The target is the divalent-cation tolerance protein CutA from Tepidimonas.

Target sequence: MASDLIAVMTTLPDEASAQALAEHLVHHRWAACVQWHAIDSVYEWHGRLQCDREWRLLAKCRRADWTAVCDAIRAQHPYELPAIWCSPIETSEAYGDWVKQQTERPEAS

Starting binder sequence: SWEERYARALRRLAKIIEIIVNNPNLSREERRALRRRLRRAYMFIEFLRDSGKVDPDVAEAIMDVILGLIDYLEAKDQ

Computed backbone of the complex, before any changes:
Amino acid sequence: MASDLIAVMTTLPDEASAQALAEHLVHHRWAACVQWHAIDSVYEWHGRLQCDREWRLLAKCRRADWTAVCDAIRAQHPYELPAIWCSPIETSEAYGDWVKQQTERPEAS
Amino acid sequence: SWEERYARALRRLAKIIEIIVNNPNLSREERRALRRRLRRAYMFIEFLRDSGKVDPDVAEAIMDVILGLIDYLEAKDQ
Repeated sequence: MASDLIAVMTTLPDEASAQALAEHLVHHRWAACVQWHAIDSVYEWHGRLQCDREWRLLAKCRRADWTAVCDAIRAQHPYELPAIWCSPIETSEAYGDWVKQQTERPEAS
Repeated sequence: SWEERYARALRRLAKIIEIIVNNPNLSREERRALRRRLRRAYMFIEFLRDSGKVDPDVAEAIMDVILGLIDYLEAKDQ
């Protein structure tokens, strides 16, 4: 069963870039709201474990806008190969309606 | 295109170098953010090399520069 709505996620190297991307997505109505928060990550780099601080960004979007949202993120992201992924979400009816309303763009008329 | 993304990656690398050269007193957080960006740049150049998009010798020279910058920034944290 496919949801109308998705949570889109990406990871940024600093808080300033997360905030700038979040504002861009909301301003252009690609996302209804966007949150970001610091995360700790562990990964292997040249044979050694690296522990680092990153910023996860979560955007609430329409599933139908997935490709456009990815394009917008790639255009603004400081990496050429950013992690961008999404998950379908279930919401209360009122919240889902709000997300759809906030992502309605004028060119659709 | 891959060519446009490659050119953009090189411009971003040049900008990072400019930041490092012009700002001898970067904070620890600023140095860590730059290292994160540098590691992702390295991964992208490596991907282009492995995909046959860039001459391997050229890609490896760029990757060596990136590693040198990472090491420089890491040493400043010591």

All structures here are computer models, and every effect on binding is predicted from them rather than measured.

Is the starting binder likely to gain or lose affinity with two mutations in its second helix, Arg40 to Tyr and Phe44 to Arg? Likely neither; predicted affinity holds. Tyr40 rests against the target's Tyr79 and Leu81 but gives up arginine's hydrogen bond to the Leu81 backbone. Arg44 makes a salt bridge and a backbone hydrogen bond with target Glu80 while binder Arg5 loses those same bonds, which suggests an even trade. The starting design remains the current lead.

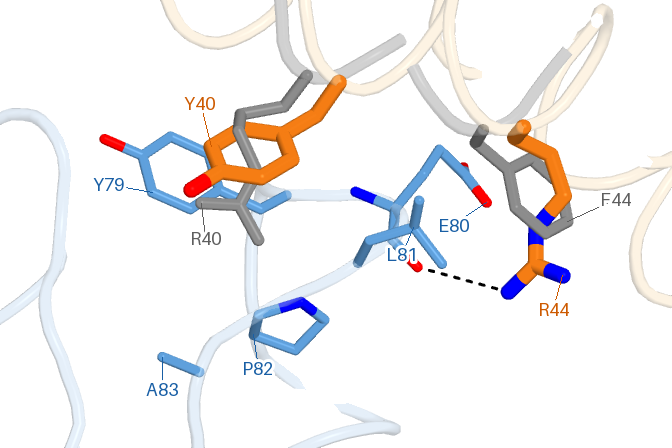
Arg40 to Tyr and Phe44 to Arg near target Tyr79, Glu80 and Leu81, with old side chains gray, new ones orange and target residues blue. Each close-up shows one of several predicted models, with close polar atoms joined by dashes; the discussion ignores those that don't recur across predictions.

Is the binder improved by Phe47 to Trp, further along the second helix? It appears not; predicted binding hardly changes. Phenylalanine lies against target Leu81, whereas the larger tryptophan finds no lasting contact, so this nonpolar contact seems dispensable. The mutation is dropped.

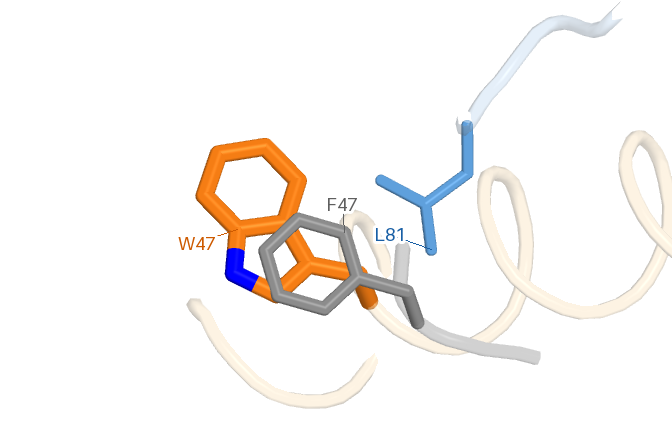
Phe47 to Trp beside target Leu81.

What would you expect from Arg8 to Lys in the first helix together with Arg39 to Phe in the second? Expect weaker binding, so neither is kept. In the current lead, Arg8 pairs with target Glu80, while Arg39 pairs with target Asp52 and hydrogen-bonds to Tyr43. Phenylalanine can make neither polar bond, but the variant cannot be placed reliably on the target, leaving the cause uncertain.

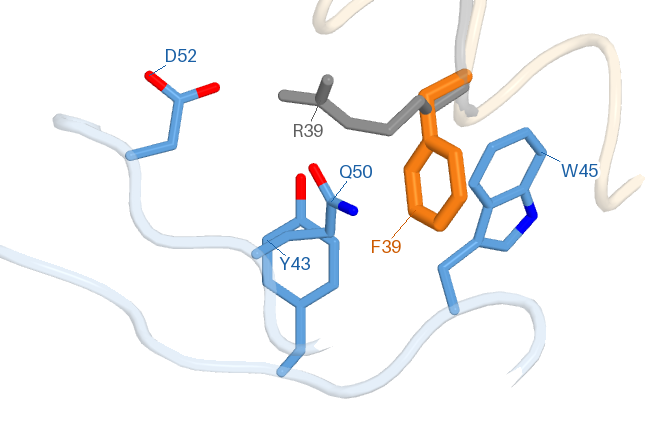
Arg39 to Phe among target Tyr43, Trp45, Gln50 and Asp52.

If Arg40 to Tyr were made alone, would the binder lose its grip? No, its predicted grip stays about the same. Tyrosine again keeps the contact with target Tyr79 and leans on Leu81 instead of hydrogen-bonding to its backbone. The ring's packing may offset the missing bond. The current lead keeps Arg40.

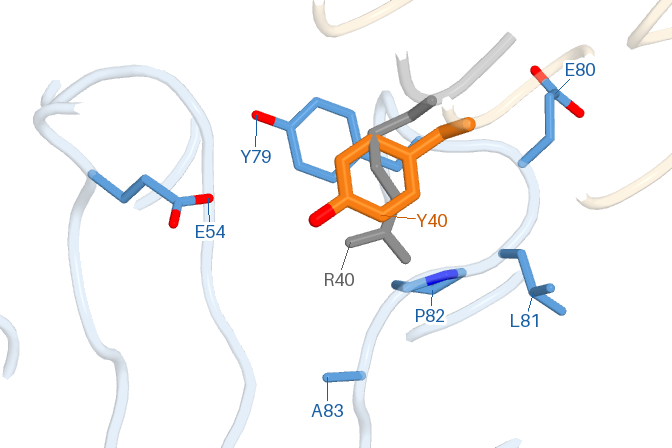
Arg40 to Tyr with target Glu54, Tyr79, Glu80 and Leu81.

Would Arg5 to Tyr, in the first helix, disrupt binding? No, modelled binding looks undisturbed. Arginine's salt bridge and backbone hydrogen bond with target Glu80 give way to a hydrogen bond with target Arg74. Binder Arg8 and Arg12 also lose their salt bridges to Glu80, while Arg40 gains one with target Glu54, perhaps in compensation. The mutation is not carried forward.

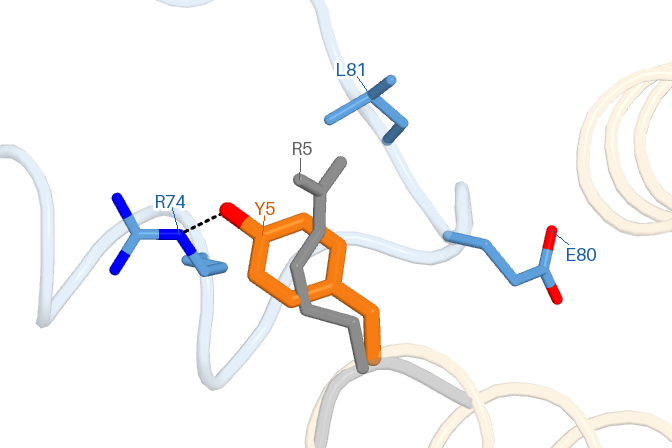
Arg5 to Tyr near target Arg74, Glu80 and Leu81, with the old binder laid onto the new pose.

Would Leu67 to Gln, in the third helix, hurt how the binder sticks? No, no real effect is predicted. Leucine sits against target His46, and glutamine only grazes that residue and Trp45. Its amide can form hydrogen bonds but makes none to the target in this model. The current lead is unchanged.

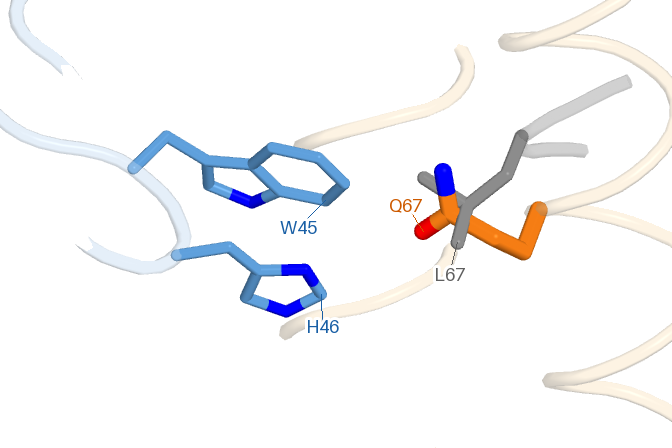
Leu67 to Gln beside target Trp45 and His46.

Is Met43 to Leu, in the second helix, likely to raise or lower affinity? Likely neither; affinity is expected to hold. Both side chains press against target Trp45, suggesting that either medium-sized nonpolar residue can cover its ring. Met43 stays.

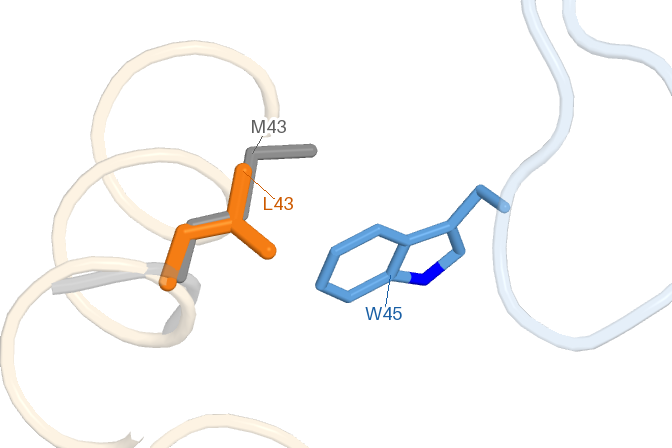
Met43 to Leu next to target Trp45.

Is the binder improved by Arg12 to Tyr in the first helix? It appears not; computed binding is about level, and the mutation is set aside. Arginine hydrogen-bonds to the backbone of target His77, touches Pro78 and pairs with Glu80. The variant's position on the target is too uncertain for contacts to explain the result.

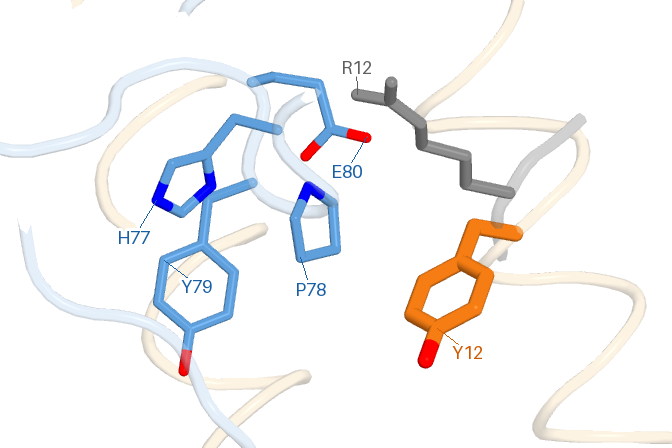
Arg12 to Tyr with target His77, Pro78, Tyr79 and Glu80.

What would you expect if Phe44 to Met were applied to the binder? Expect roughly unchanged binding. Methionine covers target Glu80 and Leu81 as phenylalanine does, so an aromatic ring seems unnecessary at this point on the second helix. The current lead retains Phe44.

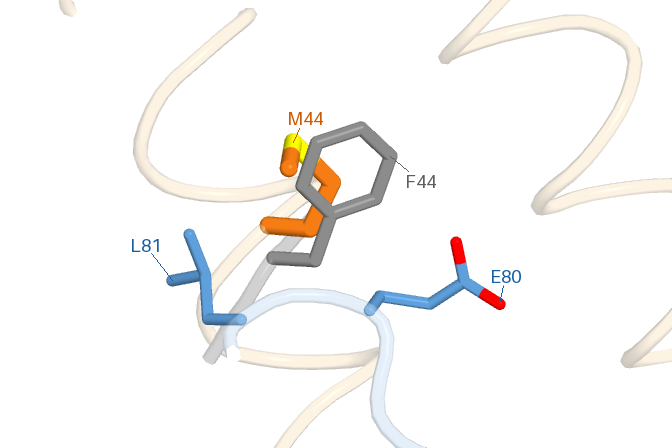
Phe44 to Met beside target Glu80 and Leu81.

Would the binder lose its grip with Arg12 to Phe? No, the modelled grip is much the same. Phenylalanine keeps none of arginine's contacts with target His77, Pro78 and Glu80. Elsewhere, binder Arg39 gains a hydrogen bond to target Gln50 and binder Arg40 a salt bridge to target Glu54, which may cover the loss. Arg12 is retained.

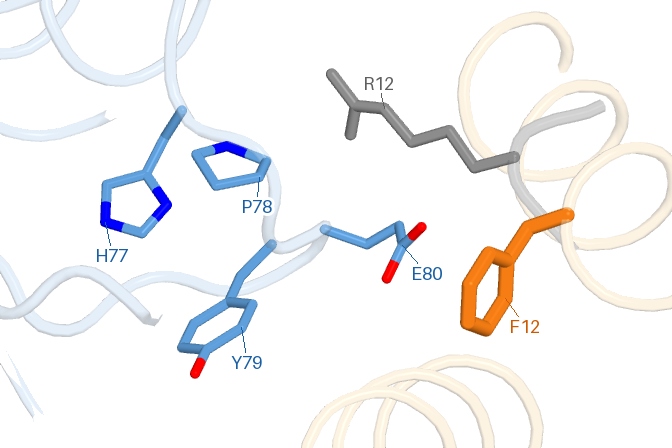
Arg12 to Phe with target His77, Pro78, Tyr79 and Glu80.

Would Arg32 to His and Arg39 to Lys, both in the second helix, disrupt binding? No, the pair is predicted to enhance it, and this variant becomes the current lead. Arg32 only brushes target Asp52, and His32 has no stable partner. Lys39 preserves the hydrogen bond to target Tyr43 and the packing against Tyr43 and Trp45, but lacks the salt bridge to Asp52. These contacts do not explain the gain, and the trial cannot assign it to either mutation.

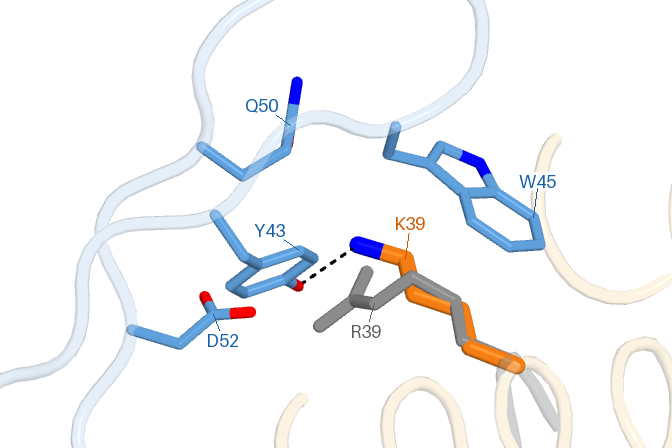
Arg39 to Lys among target Tyr43, Trp45, Gln50 and Asp52.

Would Leu67 to Gln hurt how this new lead sticks? No, it is predicted to help, and it is kept. In place of leucine's nonpolar contact with target His46, glutamine now hydrogen-bonds to both Trp45 and His46, whose ring nitrogens suit an amide partner. The same mutation makes no predicted difference in the starting design, so its value seems to depend on the rest of the binder, perhaps on how the helices sit with His32 and Lys39 present.

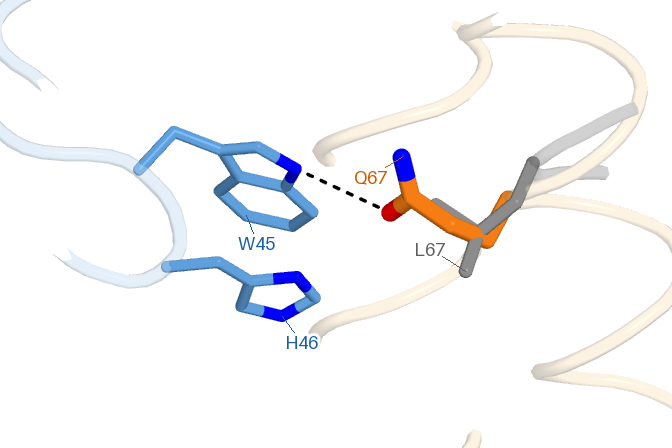
Leu67 to Gln with target Trp45 and His46.

Is the current lead likely to gain or lose affinity with Lys39 to Arg and Arg40 to Tyr? It is predicted to lose affinity, and both are discarded. Arg39 recovers the salt bridge to target Asp52, but Tyr40 lacks the hydrogen bond to the target's Leu81 backbone. Binder Gln67 also loses its bond to target Trp45, and binder Arg8 its salt bridge to target Glu80. Those losses may outweigh the restored charge pair, though neither mutation can be blamed alone.

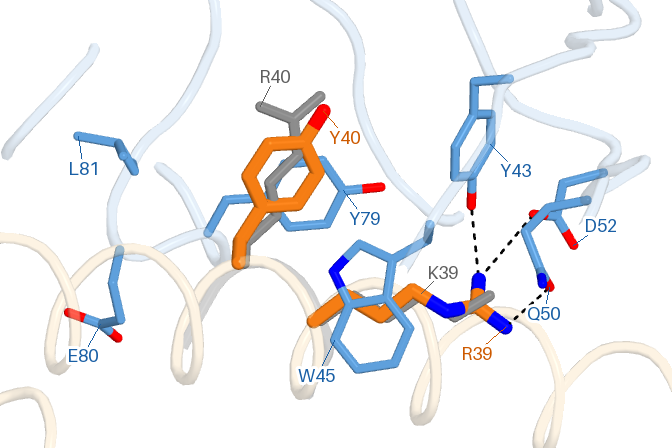
Lys39 to Arg and Arg40 to Tyr near target Tyr43, Trp45, Asp52, Tyr79 and Leu81.

Is the binder improved by Ala9 to Arg in the first helix? It appears not; predicted binding worsens, so Ala9 stays. Both residues touch target Glu80, and arginine adds a salt bridge, but binder Arg5 loses its hydrogen bond to the Glu80 backbone. With binder Arg5, Arg8 and Arg12 already nearby, another long, positive side chain may crowd the site.

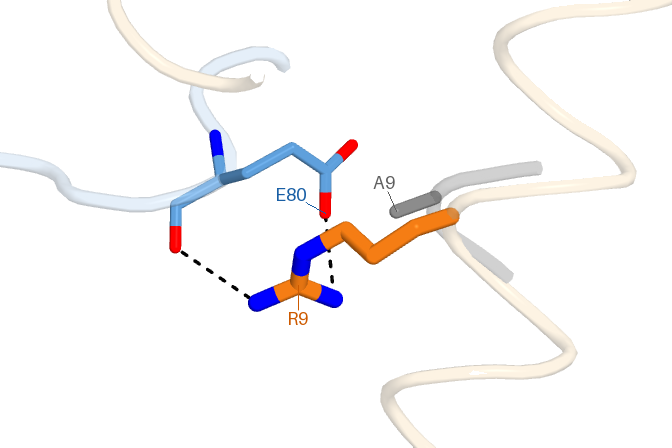
Ala9 to Arg beside target Glu80.

What would you expect from Ala33 to Thr in the second helix? Expect stronger binding, probably. Threonine keeps alanine's contact with target Pro13 and adds a hydrogen bond to Asp14, while binder Arg36 also settles against Pro13. A small side chain bearing both a methyl and a hydroxyl seems well matched to a proline beside an aspartate. Thr33 joins the current lead.

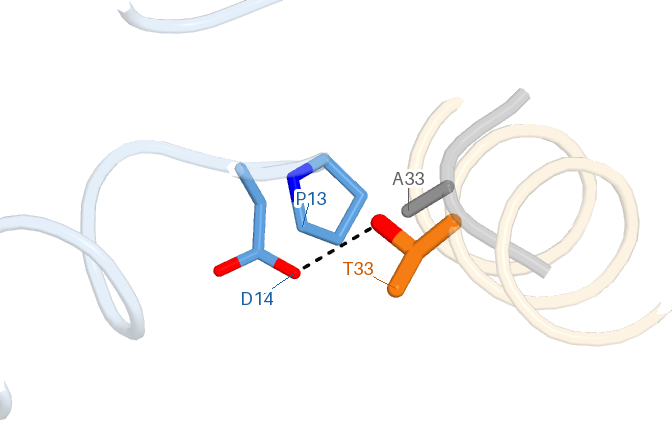
Ala33 to Thr next to target Pro13 and Asp14.

If Arg36 to Met were made, one turn further along, would the binder lose its grip? No, its grip is predicted to tighten, and Met36 is adopted. Arginine hydrogen-bonds to target Tyr43 and Tyr79 and forms a salt bridge with Glu54. Methionine gives up those bonds and nestles among target Pro13, Tyr43, Asp52, Glu54 and Tyr79. Despite its acidic residues, this ring-lined site may prefer a flexible nonpolar chain, which is easier to remove from water than a charged one. Binder His32 also gains a hydrogen bond to the target's Pro13 backbone, and binder Arg35 a salt bridge to target Asp52.

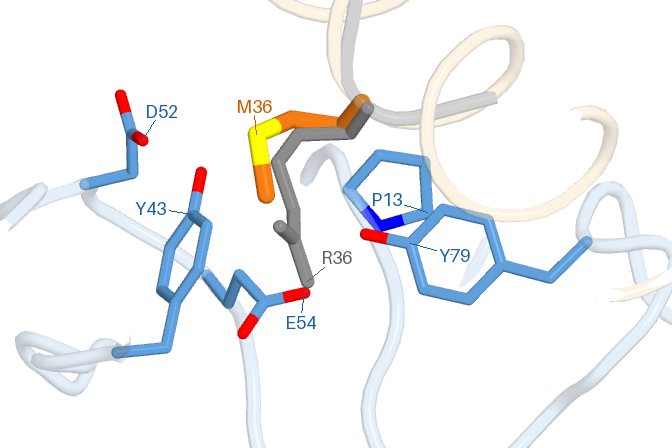
Arg36 to Met among target Pro13, Tyr43, Asp52, Glu54 and Tyr79.

Would Ser51 to Thr, late in the second helix, hurt how the binder sticks? No, the prediction shows no real effect. Neither residue stays in touch with the target, so the extra methyl group presumably has nothing there to engage. The mutation is not kept.

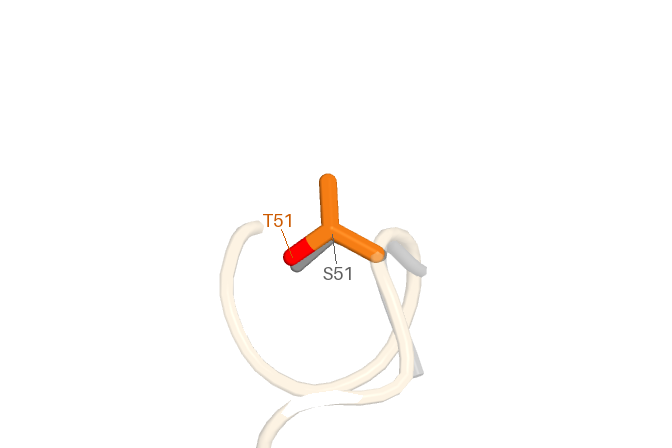
Ser51 to Thr, with no target residue close enough to be drawn.

The best design overall carries Arg32 to His, Ala33 to Thr, Arg36 to Met, Arg39 to Lys and Leu67 to Gln. It is predicted to bind far better than the starting design, and its interface is modelled with confidence.

Final binder sequence: SWEERYARALRRLAKIIEIIVNNPNLSREERHTLRMRLKRAYMFIEFLRDSGKVDPDVAEAIMDVIQGLIDYLEAKDQ

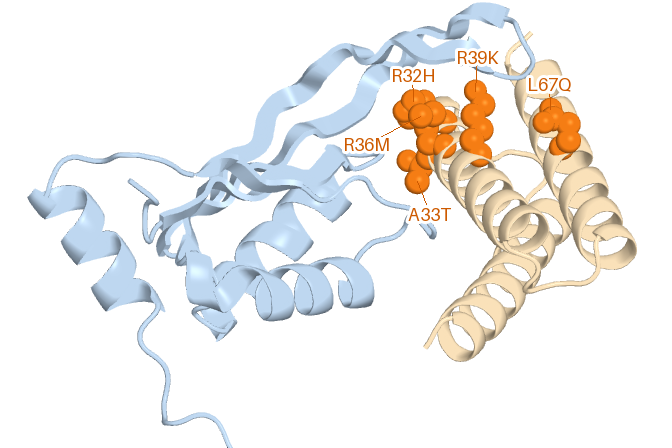
The whole final complex, with the target pale blue, the binder pale orange and the side chains that differ from the start as orange spheres.

The predictions favor a binder whose second helix carries most of the interface. They favor a flexible nonpolar residue at position 36, among target Pro13, Tyr43 and Tyr79, and a small hydroxyl-bearing one at 33, within reach of target Asp14. Lys39, lying along target Tyr43 and Trp45, is favored together with His32. With that pair present, an amide at position 67 of the third helix can hydrogen-bond to target Trp45 and His46.

Other positions look more tolerant in the starting design: 43 accepts methionine or leucine against target Trp45, 44 accepts phenylalanine or methionine against target Glu80, and 40 accepts arginine or tyrosine against target Tyr79. Binder Arg5, Arg8 and Arg12 engage target Glu80 and the nearby backbone, though Arg5 and Arg12 each appear replaceable.

The predictions argue against a further arginine at position 9, against combining Lys8 with Phe39, and against bringing Arg39 and Tyr40 into the improved binder together. Around this target's acidic residues, an added salt bridge is a poor guide to predicted affinity, and the fit of a side chain with its neighbors seems to matter more.